# Fitting a minibinder to a RelE/ParE toxin

A tyrosine, flanked by leucines and charged side chains, marks a helical site on the target, a RelE/ParE family toxin of a type II toxin-antitoxin system from Parabacteroides.

Target sequence: MAYQVKWMPNAQSQRKEILYYGLQAFGLNAARKMRESIIHMADLLERNPYMGMQEPLLSHYTYTYRSFVFHANYKLVYRVDEATYTIIVVAIWDTRREPKSLANDIDL

Starting 65-residue minibinder: MSEEEKEAVKKFAKKAVKISKMFVKSIKENGPDNIDDEIELMGEIMEGNYSRLKRKIKRIREENQ

Predicted complex (target, then binder):
């Protein structure tokens, strides 16, 4: 069965702000490479829905959230909806930020 | 509109112009074969610039209550 990635609104905003930051801080080629990396990771997730480890910072919620680091400063946070074959991306999180803030920035 | 809000809008507008110029240069150098990829990248970055403006305006208004 083929899974599909769906980006929740907060995750979409975080992605776009990360690309904006990359352009401002490191230039257009860096932003282009970051976008390519995000697309590549979404493709990997579609083939490997459980590749991320369970996210300890979100362990108290009804859904099982998973994450993996795909860049030195960023991790992708998601859950799998088996009923709809959907990978629901809830955040791209800057790993340098206060870990307890993660729950405040996701769409549940 | 407060002076803080005016300054935030001005910074947003200046950044939008700068971003547009960077993409015009890139499109000229890369040619038509990359145009769709550049359009998508430009769109996402412009939306990121706008998203940051919206959050800044909301914060200014909350702080001025």
């Amino acid at each position: 069965m083929a899974y599909q990635v769906k980006w929740m609104p907060n995750a979409q905003s975080q992605r776009k702000e990360i690309l904006y930051y990359g352009l401002q801080a490191f230039g257009l080629n860096a932003a282009r490479k970051m976008r390519e990396s995000i697309i590549h990771m979404a493709d990997l997730l579609e083939r490997n829905p459980y590749m991320g480890m369970q996210e300890p910072l979100l362990s108290h919620y009804t859904y099982t959230y998973r994450s993996f680091v795909f860049h030195a400063n960023y991790k992708l946070v998601y859950r799998v909806d088996e009923a709809t074959y959907t990978i629901i991306v809830v955040a791209i999180w800057d790993t340098r930020r206060e870990p307890k803030s993660l729950a405040n920035d996701i769409d549940l | 509109m407060s002076e803080e809000e005016k300054e935030a809008v001005k910074k947003f507008a200046k950044k939008a112009v700068k971003i547009s110029k960077m993409f015009v240069k890139s499109i000229k150098e890369n040619g038509p074969d990359n145009i769709d990829d550049e359009i998508e990248l430009m769109g996402e970055i412009m939306e990121g610039n706008y998203s940051r403006l919206k959050r800044k305006i909301k914060r200014i208004r909350e702080e001025n209550q």

Nothing here is assayed: all structures and effects on binding are model predictions. Mutations are always in the binder, and each design is built from and compared with the best so far, called the working design.

## Around target Leu28 and Arg32

Problem: Before Ser26Trp with Glu38Gln goes on an order sheet, does the pair hurt binding?

Solution: Yes, predicted binding suffers greatly. Binder Ser26 and Glu38 originally hold target Arg32 by a hydrogen bond and a salt bridge, respectively. The variant has no reliable placement, perhaps through added bulk, lost charge or both.

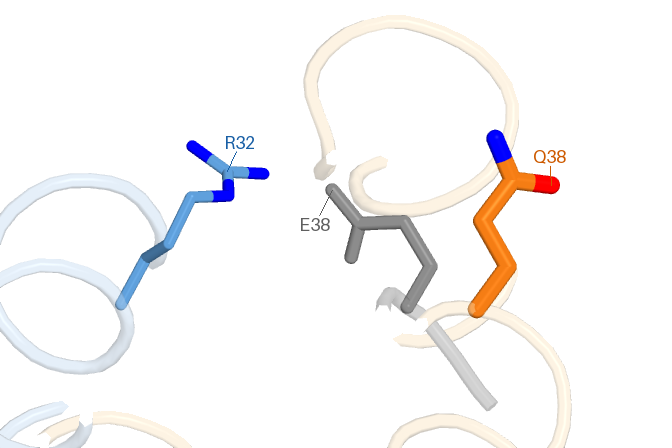
Glu38Gln overlaid on the earlier pose, with the old side chain gray, the new orange and target Arg32 blue. Throughout, dashed lines are the polar contacts of just the one model drawn; some don't hold up in repeat predictions, and the text doesn't count them.

Problem: Is Met22Ile an improvement or a regression?

Solution: A predicted improvement, and it becomes the working design. Isoleucine keeps methionine's contact with target Leu23 and adds target Leu28, so its branched shape probably suits this hydrophobic patch. Binder Lys15 gains packing against target Tyr20, while binder Ser26 loses its hydrogen bond.

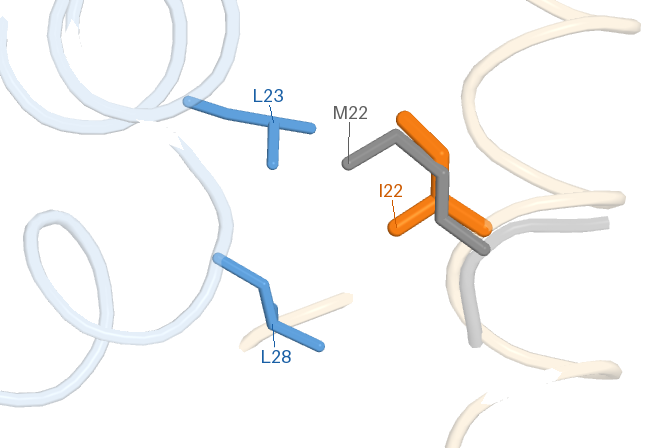
Met22Ile beside target Leu23 and Leu28.

Problem: Is binding impaired by Ser26Leu with Arg55Lys?

Solution: Yes, severely, the model predicts. Beforehand, binder Ser26 only grazes target Leu28 and Arg32, and binder Arg55 pairs with target Glu17. No dependable pose remains. Lysine conserves charge, so crowding by leucine is a plausible, unproven cause.

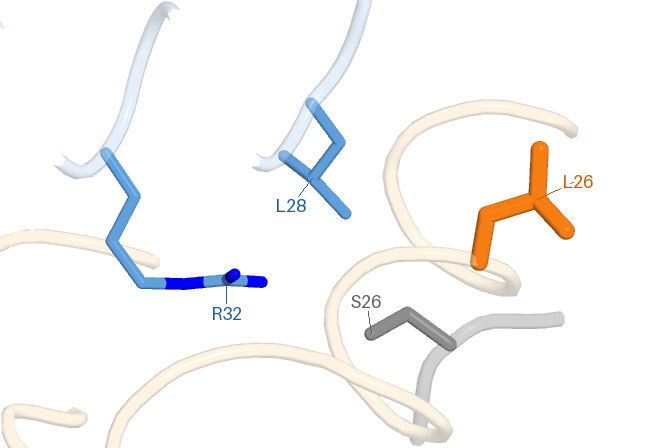
Ser26Leu overlaid on the earlier pose, near target Leu28 and Arg32.

Problem: Would ordering Ser26Pro with Asp37Tyr cost any binding?

Solution: Yes, predicted binding falls sharply. The replaced residues make only glancing contacts, binder Asp37 with target Arg35, so contacts explain little about why the pose becomes uncertain. Proline may distort the binder's first helix.

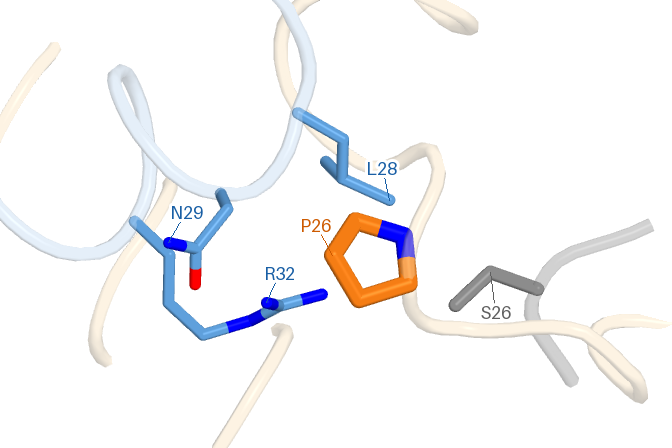
Ser26Pro overlaid on the earlier pose, near target Leu28, Asn29 and Arg32.

## The central leucines and their basic border

Problem: Is Ile22Ala with Glu44Val a step forward or back?

Solution: A long step back in the prediction, with no convincing pose. Alanine shortens the side chain touching target Leu23 and Leu28, while valine cannot form glutamate's salt bridges to target Arg15 and Arg35. Either could be responsible.

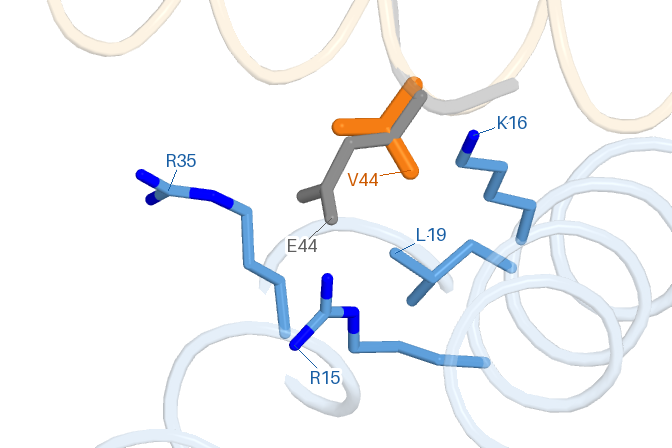
Glu44Val with target Arg15, Lys16, Leu19 and Arg35.

Problem: Does Glu38Lys impair binding?

Solution: Yes, modelled binding is far weaker. The salt bridge to target Arg32 disappears, lysine finds no steady partner, and the binder sits differently. Placing a positive charge opposite arginine probably turns attraction into repulsion.

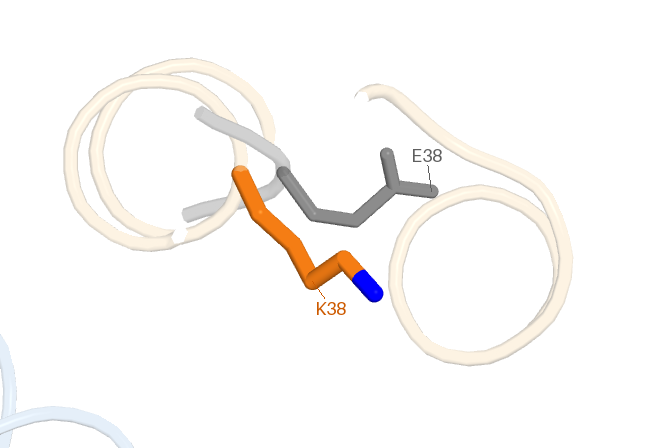
Glu38Lys with the old binder overlaid on the new pose and no target residue within drawing range.

Problem: Before Ile45Phe with Ser51His is ordered, should we expect binding to suffer?

Solution: Yes, a large loss is predicted. Binder Ile45 rests against target Leu19, Tyr20 and Leu23, and binder Ser51 hydrogen-bonds to target Glu17. The variant cannot be placed confidently; either new ring may be too bulky.

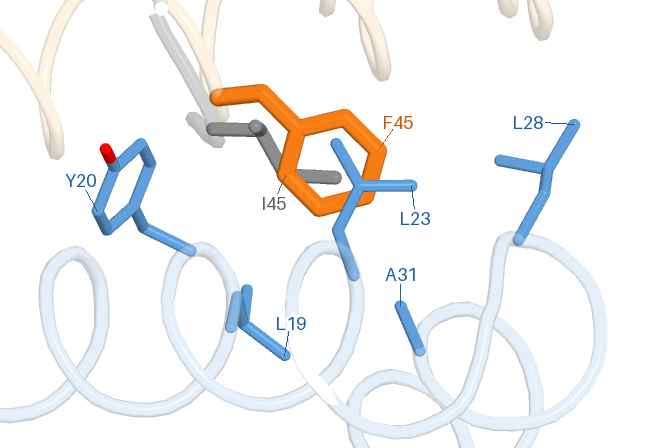
Ile45Phe among target Leu19, Tyr20, Leu23, Leu28 and Ala31.

Problem: Does Ile45Lys with Arg52Thr improve on the working design or regress?

Solution: It regresses badly in the model, leaving the pose unresolved. Lysine brings charge to a hydrophobic patch, where shedding water is costly. Threonine may also be too short to reach target Glu17 and Tyr20 as arginine does.

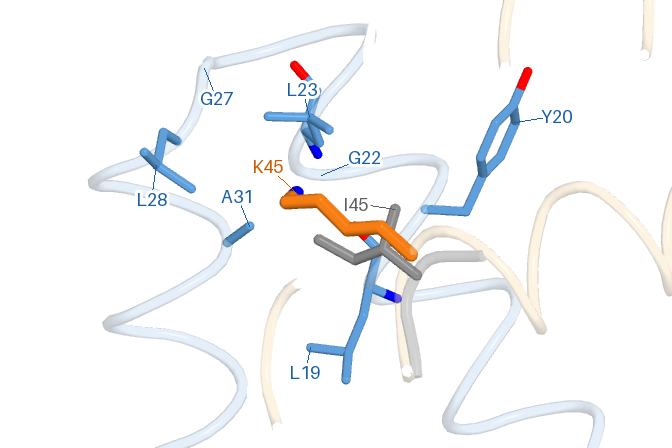
Ile45Lys overlaid on the earlier pose, with target Leu19, Tyr20, Gly22, Leu23, Gly27, Leu28 and Ala31.

## From target Tyr20 to Arg35

Problem: Is binding weakened by Leu41Asp with Gly48Phe?

Solution: Yes, computed binding is much weaker. Aspartate trades leucine's packing for salt bridges with target Arg32 and Arg35. Phenylalanine covers target Lys16, Glu17, Tyr20 and Tyr21, where glycine makes little contact. However, binder Glu47 loses its packing against target Lys16, and binder Ser51 releases target Glu17. These losses may outweigh the gains, which include new hydrogen bonds to both tyrosines.

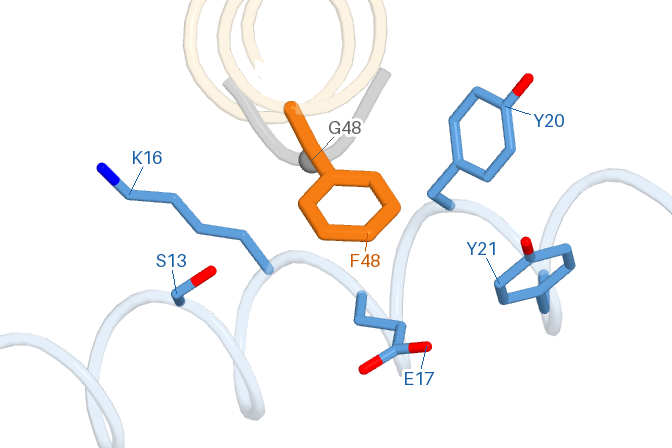
Gly48Phe with target Ser13, Lys16, Glu17, Tyr20 and Tyr21.

Problem: If Glu44Asp with Asn49Tyr goes on order, does binding suffer?

Solution: No, the prediction is essentially neutral, and the working design stays. Aspartate keeps the salt bridges to target Arg15 and Arg35, suggesting that charge matters more than length here. Tyrosine, like asparagine, leans on target Tyr20.

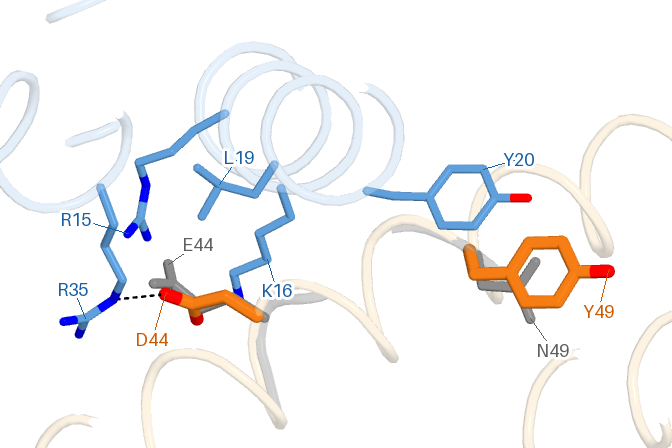
Glu44Asp and Asn49Tyr with target Arg15, Lys16, Leu19, Tyr20 and Arg35.

Problem: Is Phe23Thr with Glu44Met a gain or a loss?

Solution: A large predicted loss, without a trustworthy pose. Threonine removes the ring lying against target Leu28, and methionine removes the charge facing target Arg15 and Arg35. Their effects cannot be separated.

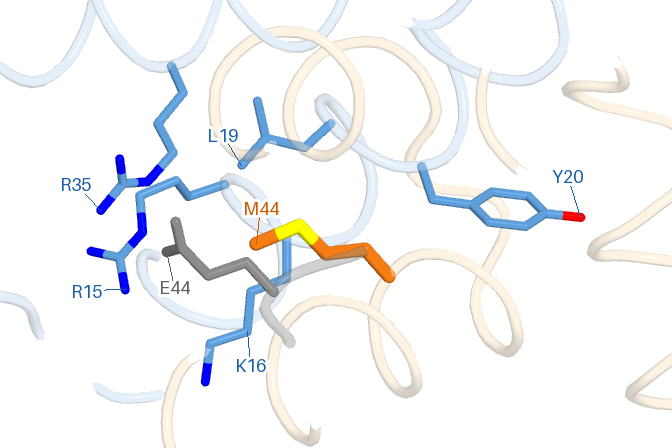
Glu44Met overlaid on the earlier pose, with target Arg15, Lys16, Leu19, Tyr20 and Arg35.

Problem: Do Leu41Met and Ile45Leu together impair binding?

Solution: Yes, predicted binding drops steeply. Methionine adds contact with target Ala31, but binder Leu45 misses target Tyr20, and binder Glu44 loses its bridge to target Arg15. Branching near the backbone may matter at binder position 45, though these modest shifts hardly explain so large a drop.

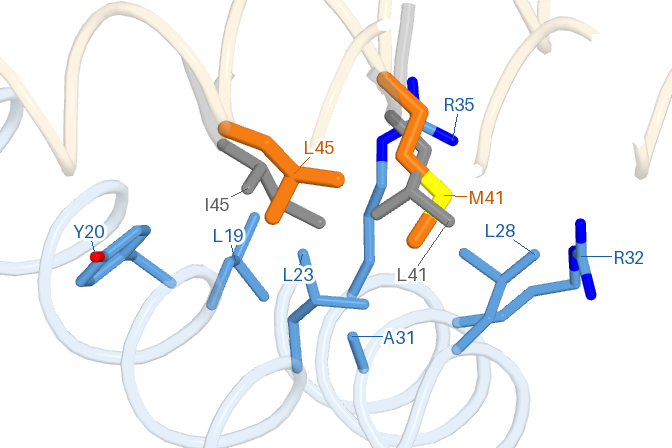
Leu41Met and Ile45Leu with target Leu19, Tyr20, Leu23, Leu28, Ala31, Arg32 and Arg35.

Problem: Before ordering Glu44Tyr with Asn49Leu, should we expect harm to binding?

Solution: Yes, modelled binding suffers. Tyrosine touches target Arg15, Lys16 and Leu19 but forms neither of glutamate's salt bridges. Leucine preserves contact with target Tyr20, making the missing charge the likelier cause.

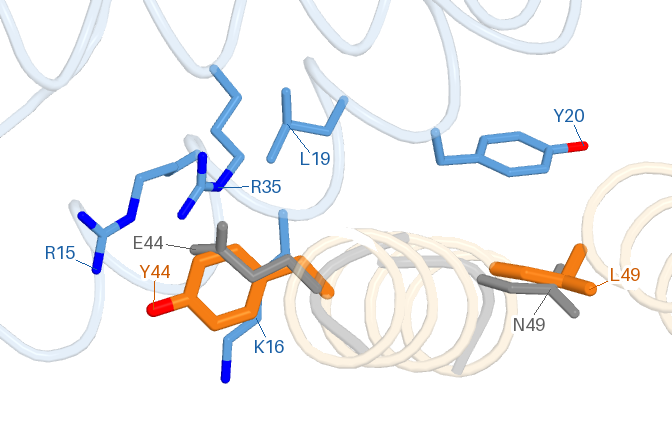
Glu44Tyr and Asn49Leu with target Arg15, Lys16, Leu19, Tyr20 and Arg35.

## Along the binder's second helix

Problem: Is Ile45Phe with Arg55Gln an improvement or a regression?

Solution: A major predicted regression, with no assured placement. Phenylalanine may again crowd target Leu19, Tyr20 and Leu23, but glutamine also gives up the charge that pairs with target Glu17.

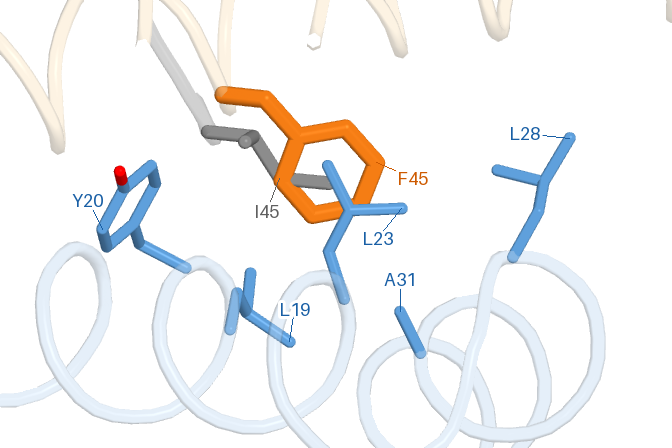
Ile45Phe beside target Leu19, Tyr20, Leu23, Leu28 and Ala31.

Problem: Is binding impaired by Leu41Phe with Arg55Lys?

Solution: Not at all; predicted binding is enhanced, and both mutations carry forward. Phenylalanine keeps leucine's contacts with target Arg32 and Arg35 and extends to target Leu28 and Ala31. Lysine retains the bridge to target Glu17. Binder Asp37 gains a bridge to target Arg35, while binder Glu44 loses one to target Arg15. The ring's broader packing plausibly helps, though neither mutation is tested alone.

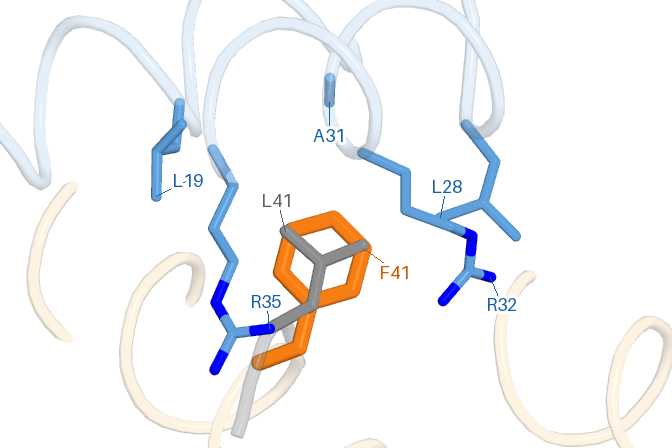
Leu41Phe among target Leu19, Leu28, Ala31, Arg32 and Arg35.

Problem: Would putting Glu38Gln with Ile45Val on the order sheet hurt binding?

Solution: Yes, computed binding suffers heavily, and the pose is uncertain. Glutamine cannot keep the salt bridge to target Arg32, and valine trims the side chain facing target Leu19, Tyr20 and Leu23. Earlier losses at binder position 38 make the missing charge a suspect.

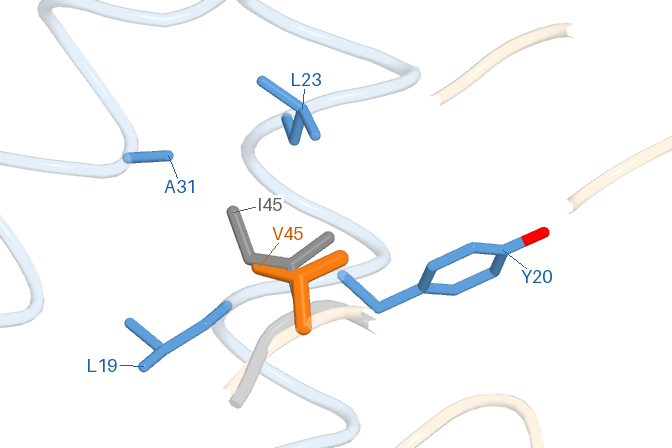
Ile45Val with target Leu19, Tyr20, Leu23 and Ala31.

Problem: Is Ile45Val with Arg52Leu an advance or a setback?

Solution: A predicted advance, and both join the working design. Valine keeps target Leu19 and Tyr20 but releases target Leu23. Leucine retains arginine's contacts with target Glu17 and Tyr20 and adds target Tyr21, perhaps suiting these rings better. Binder Glu44 regains its bridge to target Arg15. Valine's acceptability here points to Glu38Gln in the previous loss, unless leucine is compensating.

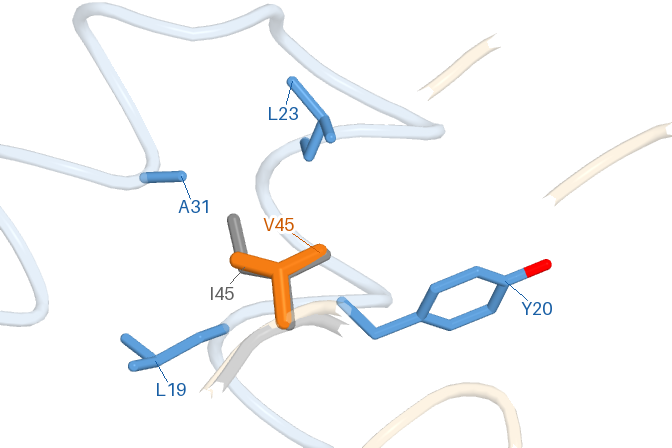
Ile45Val beside target Leu19, Tyr20, Leu23 and Ala31.

## The whole interface

The best design carries Met22Ile, Leu41Phe, Ile45Val, Arg52Leu and Arg55Lys. It is predicted to bind far better than the start, with a confidently modelled interface.

Final sequence: MSEEEKEAVKKFAKKAVKISKIFVKSIKENGPDNIDDEIEFMGEVMEGNYSLLKKKIKRIREENQ

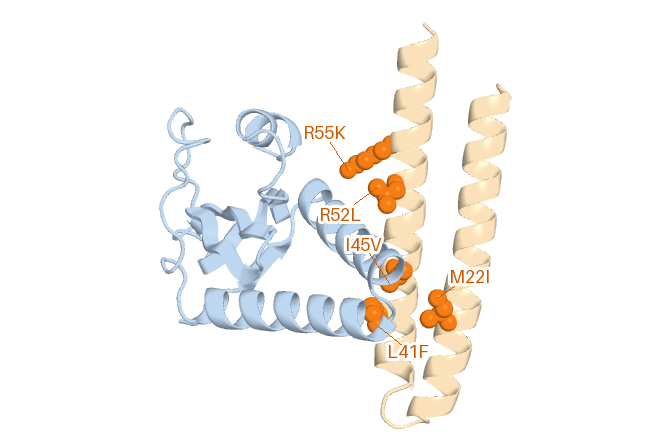
The final complex, with the target pale blue, the binder pale orange and mutated side chains as orange spheres.

The predictions favor a fitted hydrophobic core on the binder: isoleucine at 22 and phenylalanine at 23 and 41 around target Leu28, isoleucine or valine at 45 against target Leu19 and Tyr20, and leucine at 52 against target Tyr20 and Tyr21. Around it, they favor acids at binder positions 38 and 44, facing the target's arginines, and a base at 55, facing target Glu17.

They disfavor designs that remove those acids, replace binder Ser26 with proline or something bulky, or put phenylalanine, leucine or lysine at binder position 45. Most of this evidence comes from paired mutations, so individual preferences remain inferences.